Lecture notes: how single side chains shape an antibody's fit to a MaoC-like domain protein

The target is a MaoC-like domain-containing protein from the fungus Diplodia seriata, and the sequence used may be one domain of it. The binder is an antibody Fv, a heavy-chain variable domain paired with a light-chain one. Every structure and every outcome below was computed; nothing was measured in a laboratory, so whether any of these designs really binds is unknown.

Target sequence: MFDIRPKHPPDFTHTLVPTPSLLFRYSALTFNAHAIHLDPHYCRTVEGHRNLLFHGPLSFSLLATLLQNNLPPGRRIAQLEYRNLAPLYCDEPVKLCGRKADTSPSNGKSGGKGDKYEVWAETPEGGLAVKGTAYVIAA

The site combines the target's N-terminal segment, Met1 to Arg5 and Lys7, with a strand carrying Glu81, Arg83 and Asn84, the loop residues Leu85, Ala86 and Pro87, and nearby Gly48, His49, Leu128 and Lys131. It is a mixed surface: greasy residues such as Phe2, Ile4 and Leu85 lie close to the positive charges of Lys7, Arg83 and Lys131. Each round below tried one or more substitutions on the best design so far, called the reference. Binder residues are labeled heavy-chain or light-chain, and numbers simply run along each chain as shown, not by an antibody numbering scheme.

Starting design: VH: QVQLVQSGAEVKKPGSSVKVSCKASGGTFSNYYISWVRQAPGQGLEWMGGIIPKFDLTNYAQKFQGRVTITADESTSTAYMELSSLRSEDTAVYYCARAPIGVSSYYFDYWGRGTLVTVSS VL: DIQMTQSPSTLSASVGDRVTITCRASEGIINYLAWYQQKPGKAPKLLIYKASSLQSGVPSRFSGSRSGTEFTLTISSLQPDDFATYYCQQYFSLPFTFGGGTKVEIK

The predicted pose of the binder on its target:
């Protein structure tokens, strides 16, 4: 598996093991019936994946939730961008991670974007599967 | 039309260093995996390492760890590969190549034309 | 490291022939395999990715298949433009590795 490692340790984490029922419910809620999320035989025989793939947008939603739950009171996410770097699989641990990025104050000013956070998801092997950047402002 | 434009051929002495550039034109740069692959005369292809410029995430083949440095400049859409402590065995054509990032990605869809580096006494 | 064993190293064929080139991975790589064509003095060109997906602009006479850790590139009817060296490459894990190449010579 393509295996780039995180550059920094996380400040906060949450680990989950996605289940087939979780993926089914998310596909139903989003009207996304793609076989990679629903049919293990299709995954193995057509796409060459060992199991069902975890939805990219679900990983984004969970990373956003993790970040919001770990912000100081009165703070909110203003922007969150992300990229999928590697697949995440059903029935395997997904470690969701976040950290406050080091700020480099320019003359003591952070600009209008807010505080910078990094979020990511790790494979069971500790590789980067999802990488994102968030900006956090007063609510 | 994506093009990867590489710097010109170089002749180097053993023990010196070489830095090869790879500029992307006609396409995006920062959200891709940019790799360096070399080919000695009459030989096959050998992956050296790569970078995702947006995240400054680098990887190096173990064989080159400590001798190769891969960097990128997003403002000029240019990647660089520097190889130090050159030996005659390092005589090769050095290619940069681009791969999409993401699920089921990292195959090299566009290649530069190559830069010949000759290491001779 | 995953070793890619490619065969044959050289192949002679006539225009119109069906040509097959084989590549075996030393461990499981799923379908993370690409095929490249390289002509003398030129950079490699992507033909196939995900073991069997044809890159845009590549003629349909090229196809790829997988059986376990064994991968095949097929040219259904060899054309004069297909004289080249062909490489497989795994992109399942770092370091990325290439097969030794197959030189296809037109009789």
């Amino acid at each position: 598996m393509f295996d780039i490692r995180p550059k920094h340790p996380p400040d906060f984490t949450h680990t989950l093991v996605p289940t087939p029922s979780l993926l089914f419910r998310y596909s139903a809620l989003t009207f996304n019936a793609h076989a990679i999320h629903l049919d293990p035989h299709y995954c193995r025989t057509v796409e060459g994946h060992r199991n069902l793939l975890f939805h990219g947008p679900l990983s984004f939603s969970l990373l956003a939730t993790l970040l919001q739950n770990n912000l100081p009171p009165g703070r909110r996410i203003a922007q969150l961008e992300y990229r999928n770097l590697a697949p995440l699989y059903c029935d395997e641990p997904v470690k969701l991670c976040g950290r406050k990025a080091d700020t480099s104050p320019s003359n003591g000013k952070s600009g209008g974007k807010g505080d910078k956070y990094e979020v990511w998801a790790e494979t069971p092997e500790g590789g980067l599967a999802v990488k994102g950047t968030a900006y956090v402002i007063a609510a | 039309q994506v093009q990867l434009v590489q710097s010109g051929a170089e002749v180097k002495k053993p023990g010196s260093s070489v830095k090869v550039s790879c500029k992307a034109s006609g396409g995006t740069f920062s959200n891709y995996y940019i790799s360096w692959v070399r080919q000695a005369p009459g030989q096959g292809l050998e992956w050296m390492g790569g970078i995702i410029p947006k995240f400054d995430l680098t990887n190096y083949a173990q064989k080159f760890q400590g001798r190769v440095t891969i960097t990128a400049d997003e403002s000029t859409s240019t990647a660089y590969m520097e190889l130090s402590s050159l030996r005659s065995e390092d005589t090769a054509v050095y290619y940069c190549a681009r791969a999409p990032i993401g699920v089921s990605s990292y195959y090299f869809d566009y290649w530069g034309r190559g830069t010949l580096v000759t290491v001779s006494s | 490291d995953i070793q890619m064993t490619q065969s044959p190293s050289t192949l002679s064929a006539s225009v119109g022939d069906r040509v097959t080139i084989t590549c075996r991975a030393s461990e499981g790589i799923i379908n993370y395999l690409a095929w490249y064509q390289q002509k003398p003095g030129k950079a490699p060109k992507l033909l196939i990715y995900k073991a069997s997906s044809l890159q845009s602009g590549v003629p349909s006479r090229f196809s790829g298949s997988r059986s376990g850790t064994e991968f095949t590139l097929t040219i259904s009817s060899l054309q004069p433009d297909d004289f080249a060296t062909y490489y497989c490459q795994q992109y399942f894990s770092l370091p990325f590795t290439f097969g030794g190449g197959t030189k296809v010579e037109i009789k």

The first round tested heavy-chain Tyr33→Gly, in CDR-H1. It is predicted to weaken binding greatly, so the reference stayed as it was. Tyr33 had rested against the target's Phe2 and Ile4. With glycine the model settled on no reliable placement, so no new contacts can be read. A likely reason is that glycine has no side chain to cover these two greasy residues.

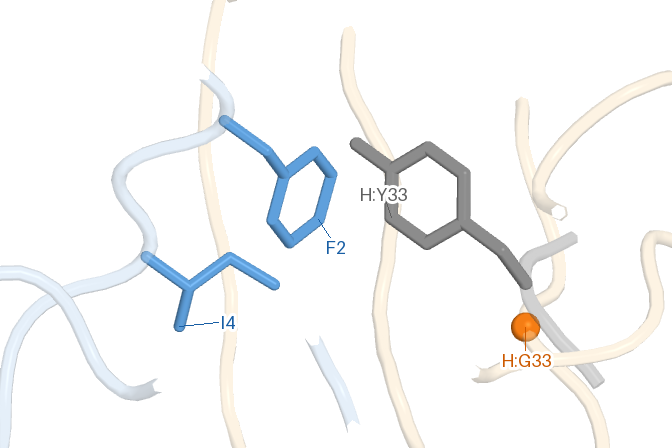
Heavy-chain Tyr33→Gly, with the old side chain in gray, the new one in orange and the target's Phe2 and Ile4 in blue. Only one of the repeated predictions is pictured each time, with dashes for its possible hydrogen bonds; only those that persist from model to model count as bonds in the text.

Next came heavy-chain Tyr106→Leu, in CDR-H3. The calculation disfavored it by a large margin, and the reference was kept. Tyr106 had lain against Phe2 and Leu85, and its side chain had hydrogen-bonded to the backbone of Leu85. The leucine variant gave no trustworthy pose. Leucine is greasy but has neither an aromatic ring nor a hydroxyl, which may be why it could not stand in.

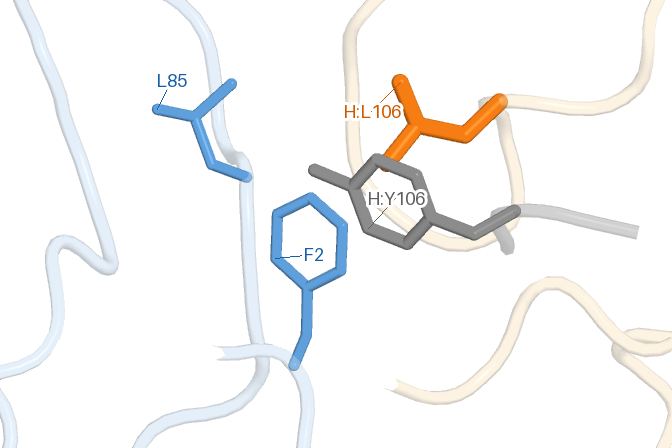
Heavy-chain Tyr106→Leu beside the target's Phe2 and Leu85.

The third round moved to CDR-H2 with heavy-chain Asp56→Pro. This was a far poorer predicted binder, and the reference did not change. Asp56 had formed a salt bridge with the target's Lys7. The variant's position could not be modeled with confidence, but proline carries no charge, so losing the partner for Lys7 is a reasonable explanation.

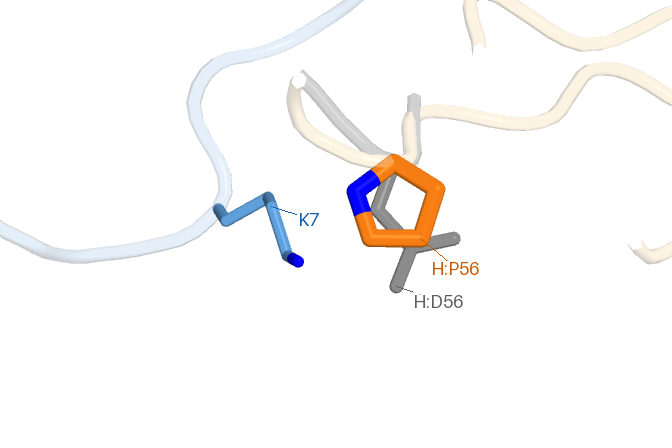
Heavy-chain Asp56→Pro near the target's Lys7, with the variant laid onto the earlier design's pose.

In round four, heavy-chain Asn31→Asp was tried in CDR-H1. It is predicted to strengthen binding, and it became the new reference. Asn31 had hydrogen-bonded to Arg83 and lain against it, whereas Asp31 was modeled only loosely near that residue. The contacts alone would not suggest a gain. A tentative reading is that a negative charge suits the neighborhood of a positive arginine better than a neutral amide does.

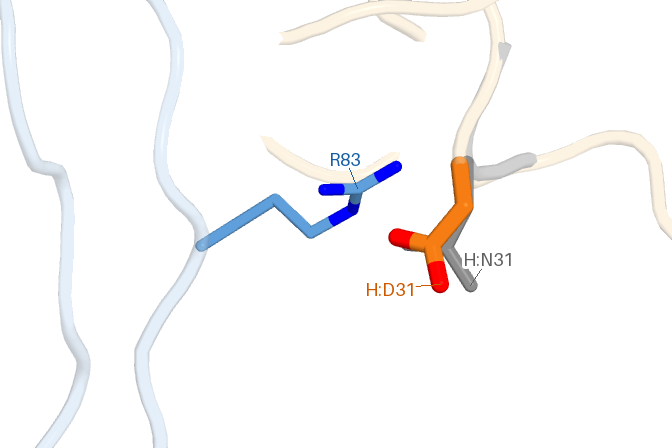
Heavy-chain Asn31→Asp beside the target's Arg83.

Round five returned to CDR-H3 with heavy-chain Tyr106→Val. It was disfavored by a wide margin, so the reference, now carrying Asp31, stood. The tyrosine's contacts were the same as before: Phe2, Leu85 and the hydrogen bond to the Leu85 backbone. Valine yielded no dependable pose. Like leucine, it lacks both ring and hydroxyl, and it is smaller still, which fits the earlier inference.

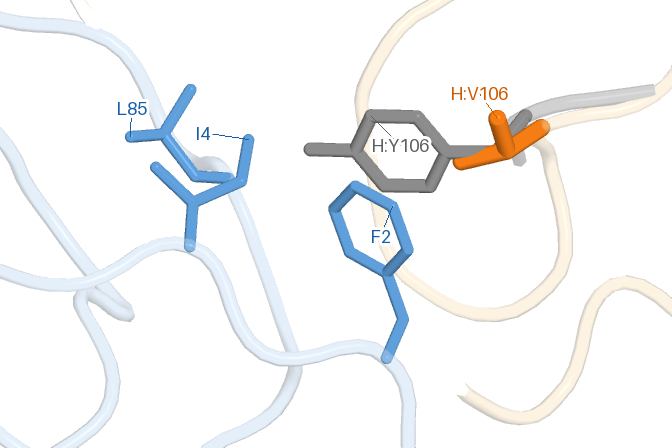
Heavy-chain Tyr106→Val near the target's Phe2, Ile4 and Leu85, with the variant laid onto the earlier design's pose.

Round six tested heavy-chain Gly102→Asp, also in CDR-H3. The calculation favored it, and it was carried forward. Gly102 had only grazed Asn84, Leu85 and Ala86, and Asp102 did no more than graze Asn84. The changes elsewhere were larger: heavy-chain Lys54 gained a salt bridge with Glu81, though it also sat close to the like-charged Arg83, and heavy-chain Phe55 reached Gly132, while heavy-chain Ile101 lost Leu85. The new side chain's own contacts do not explain the gain; the Lys54 salt bridge may have contributed.

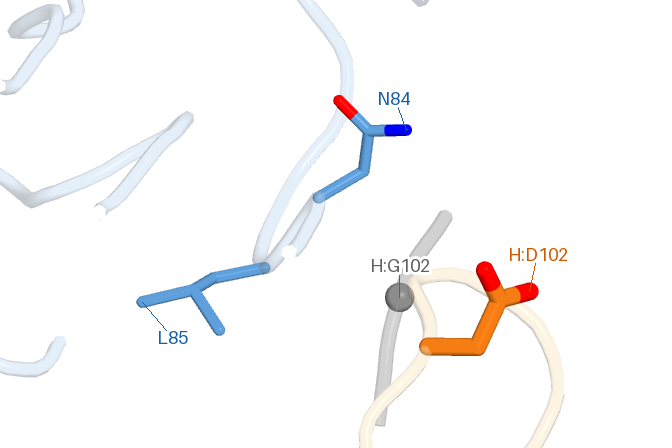
Heavy-chain Gly102→Asp near the target's Asn84 and Leu85.

The neighboring position followed, with heavy-chain Val103→Glu. It was a poorer predicted binder, and the reference was retained. In that reference Val103 lay along Asn84, Leu85, Ala86 and Pro87, with a backbone-to-backbone hydrogen bond to Asn84. Glu103 kept contact only with Asn84. A charged side chain is probably a poor match for the greasy stretch from Leu85 to Pro87.

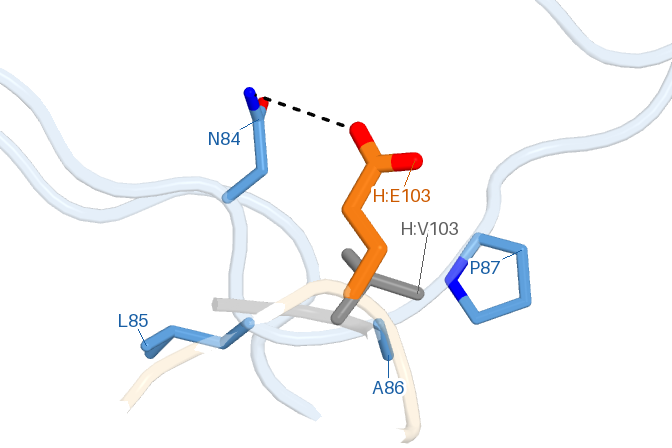
Heavy-chain Val103→Glu beside the target's Asn84, Leu85, Ala86 and Pro87.

Round eight turned to CDR-H2 and heavy-chain Leu57→Gly. It is predicted to weaken binding severely, and the reference held. Leu57 had nestled among Ile4, Lys7 and Leu128. The glycine variant could not be placed with confidence, perhaps because nothing was left to fill the space between those residues.

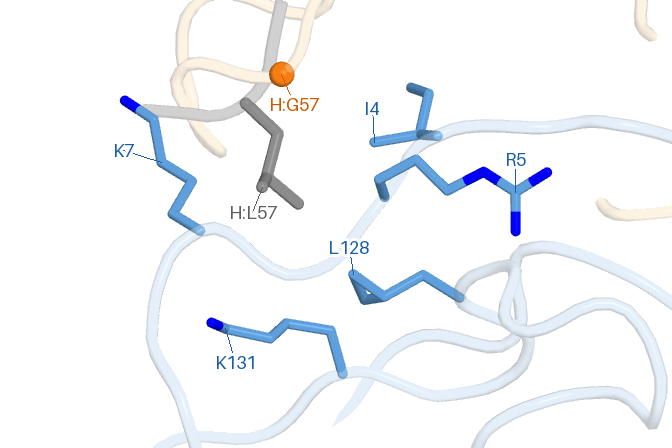
Heavy-chain Leu57→Gly among the target's Ile4, Arg5, Lys7, Leu128 and Lys131.

The same position was then given a closer relative, heavy-chain Leu57→Met. This too was strongly disfavored, leaving the reference in place. Met57 still met Ile4 and Leu128 but lost Lys7. Elsewhere, heavy-chain Asp31 came to rest against Arg83 while heavy-chain Phe55 lost Gly132. These modest shifts do not account for so large a drop; the position may simply be sensitive to side-chain shape.

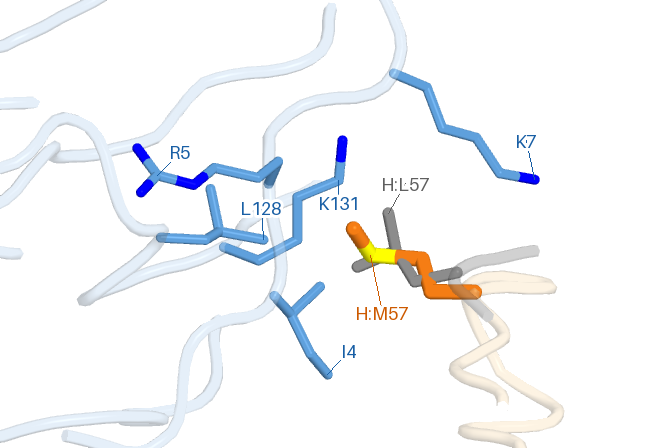
Heavy-chain Leu57→Met among the target's Ile4, Arg5, Lys7, Leu128 and Lys131.

Round ten crossed to the light chain, with light-chain Phe96→Arg in CDR-L3. It was a much poorer predicted binder, and the reference was unchanged. Phe96 had lain against the target's Phe2; Arg96 held no steady contact with the target. Heavy-chain Ile52 also lost Ile4, and light-chain Phe92 lost its backbone-to-backbone hydrogen bond with Phe2. Replacing an aromatic ring with a charged chain beside a phenylalanine plausibly removed a good greasy match.

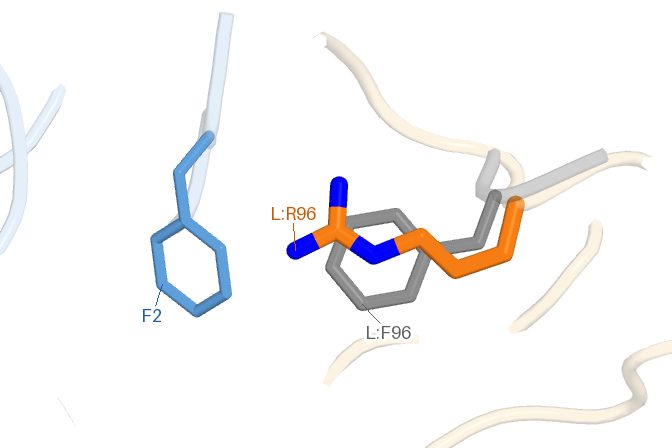
Light-chain Phe96→Arg beside the target's Phe2.

In round eleven the substitution was heavy-chain Leu57→Pro. The calculation disfavored it heavily, and the reference remained. Again the contacts at stake were those with Ile4, Lys7 and Leu128, and again no reliable pose emerged. Proline is greasy but smaller and more rigid than leucine, so it may not have filled the same space.

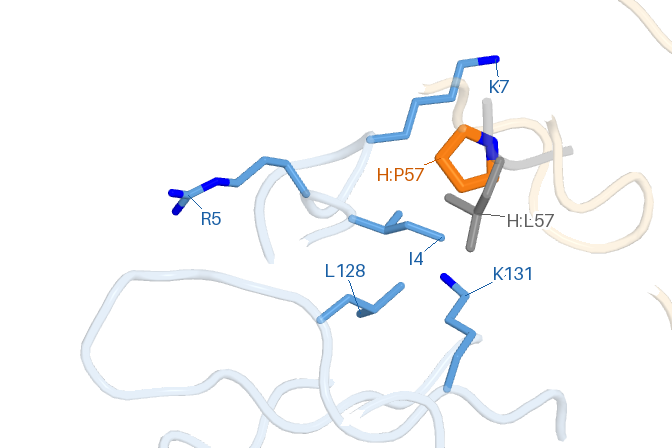
Heavy-chain Leu57→Pro among the target's Ile4, Arg5, Lys7, Leu128 and Lys131.

Round twelve tried light-chain Ser93→Glu, in CDR-L3. It is predicted to weaken binding by a large margin, so the reference stayed. Yet the modeled contacts were the same before and after: the side chain hydrogen-bonded to the backbone of Met1 and lay against that residue. The contacts therefore offer no explanation.

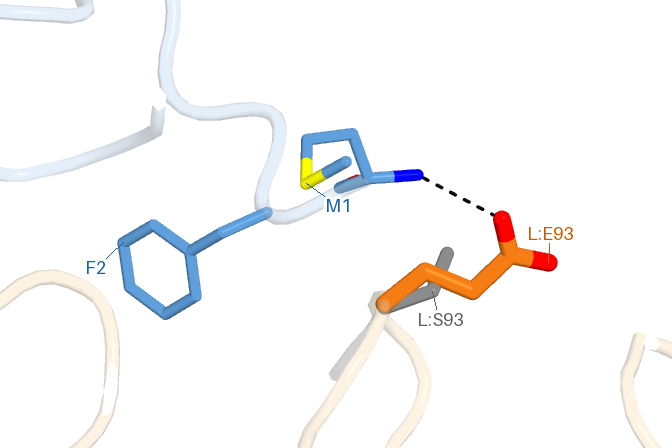
Light-chain Ser93→Glu beside the target's Met1 and Phe2.

Round thirteen combined heavy-chain Tyr33→Phe with heavy-chain Val103→Phe. The pair was a better predicted binder and became the new reference. Phe33 lay against Phe2, as Tyr33 had. Phe103 kept the backbone pairing with Asn84 and the contacts with Asn84, Ala86 and Pro87, and it gained Leu53 while losing Leu85. Heavy-chain Ile52 lost Ile4. The larger greasy surface at position 103 may have helped, but the two substitutions were never separated, so neither can take the credit.

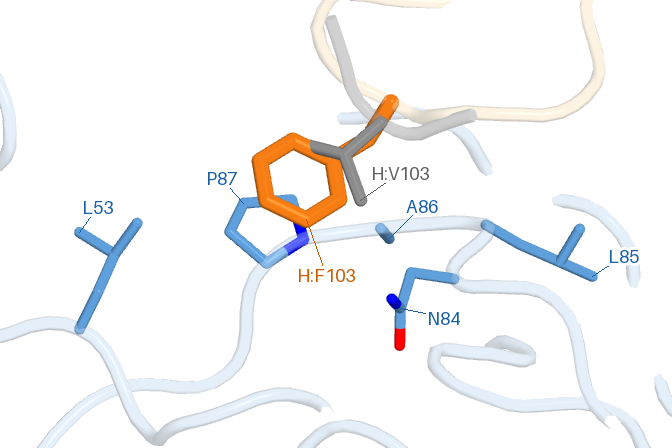
Heavy-chain Val103→Phe among the target's Leu53, Asn84, Leu85, Ala86 and Pro87.

Round fourteen tested heavy-chain Ile101→Leu, in CDR-H3. It came out about level with the reference, which was kept. Ile101 had lain against Arg83; Leu101 did the same and added Leu85, and heavy-chain Ile52 regained Ile4. Leucine and isoleucine are alike in size and greasiness, which fits a near tie.

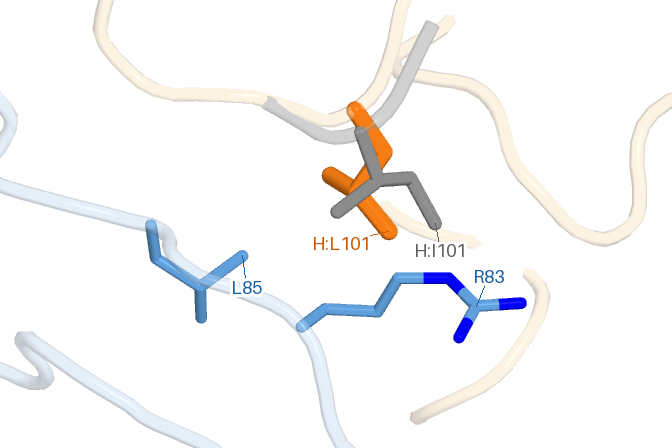
Heavy-chain Ile101→Leu beside the target's Arg83 and Leu85.

Round fifteen came back to CDR-H2 with heavy-chain Asp56→Tyr. This was predicted to be far worse, and the reference stood. By now Asp56 was modeled with two links to Lys7, a salt bridge from its side chain and a hydrogen bond from its backbone. Tyr56 came only loosely near that lysine. Tyrosine is large but uncharged, so it could not replace the salt bridge.

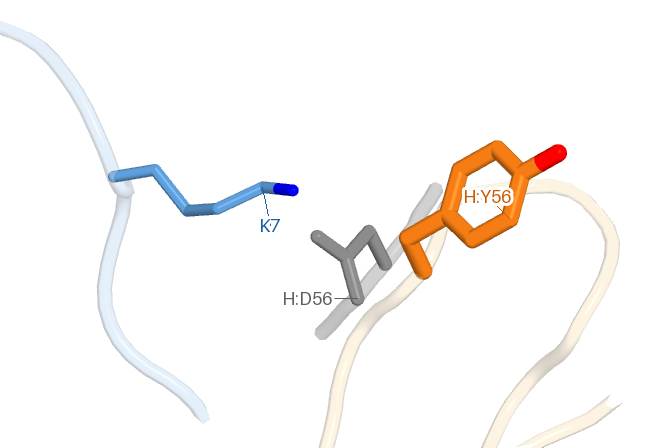
Heavy-chain Asp56→Tyr near the target's Lys7.

Round sixteen paired heavy-chain Leu57→Phe with light-chain Ile30→Phe, in CDR-L1. Together they were strongly disfavored, and the reference was kept. The whole pose shifted. Phe57 left Ile4, Lys7 and Leu128 for Phe2, and light-chain Phe30 exchanged His49 for Glu47 while keeping Gly48. Heavy-chain Phe55 gave up Arg83 for Leu85 and Leu128, heavy-chain Ile101 gained Leu85, and heavy-chain Lys54 lost both its salt bridge with Glu81 and its closeness to Arg83. Added bulk may have forced the shift, but which substitution was responsible cannot be told.

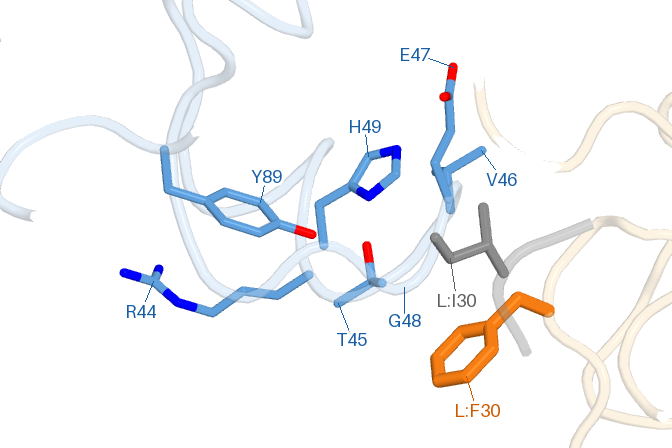
Light-chain Ile30→Phe near the target's Arg44, Thr45, Val46, Glu47, Gly48, His49 and Tyr89.

Round seventeen tested heavy-chain Asp56→Ala. It is predicted to weaken binding greatly, and the reference was not replaced. Both links to Lys7 were at stake, and the alanine variant had no dependable pose. Alanine is small and neutral, so the missing negative charge is again the simplest explanation, as it was for proline and tyrosine.

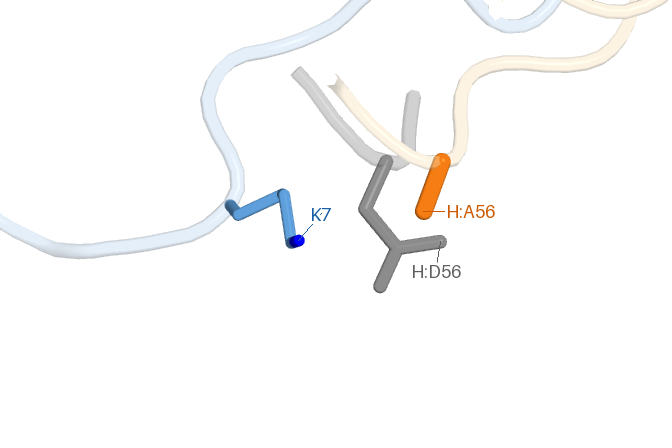
Heavy-chain Asp56→Ala near the target's Lys7.

The best design overall was therefore the one set in round thirteen, carrying heavy-chain Asp31, Phe33, Asp102 and Phe103. It is predicted to bind far better than the starting design, with moderate confidence in its modeled interface, where Asp31 forms a salt bridge with Arg83.

Final design: VH: QVQLVQSGAEVKKPGSSVKVSCKASGGTFSDYFISWVRQAPGQGLEWMGGIIPKFDLTNYAQKFQGRVTITADESTSTAYMELSSLRSEDTAVYYCARAPIDFSSYYFDYWGRGTLVTVSS VL: DIQMTQSPSTLSASVGDRVTITCRASEGIINYLAWYQQKPGKAPKLLIYKASSLQSGVPSRFSGSRSGTEFTLTISSLQPDDFATYYCQQYFSLPFTFGGGTKVEIK

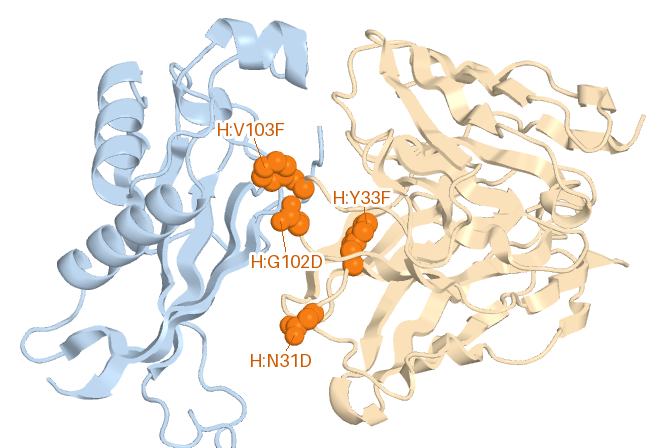
The whole final complex, with the target in pale blue, the binder in pale orange and the side chains that differ from the start as orange spheres.

What does this target want from a binder? The predictions favor a negative charge at heavy-chain 56, facing Lys7; every neutral replacement tried there fared far worse. They favor leucine at heavy-chain 57, among Ile4, Lys7 and Leu128: glycine, methionine and proline all lost heavily, as did phenylalanine, though that came with a second change. Heavy-chain 106 calls for tyrosine, since leucine and valine both failed to replace it against Phe2 and Leu85. At heavy-chain 33 an aromatic ring over Phe2 is favored and glycine is not. A greasy side chain suits heavy-chain 103, along Asn84, Ala86 and Pro87, and glutamate does not; phenylalanine was favored at both 33 and 103, but only as a pair. Aspartate is favored at heavy-chain 31, near Arg83, and at 102, where the reason is unclear. Heavy-chain 101 accepts isoleucine or leucine equally. On the light chain, the predictions favor an aromatic residue at 96, against Phe2, rather than arginine, and serine over glutamate at 93, for reasons the contacts do not show. Light-chain 30 remains open, because its only test was tied to another substitution. In short, the predictions favor greasy and aromatic side chains around Phe2, Ile4 and the Leu85 to Pro87 stretch, and negative charge opposite Lys7 and Arg83. They warn against emptying those greasy contacts, placing charge in them, or neutralizing the aspartate that meets Lys7.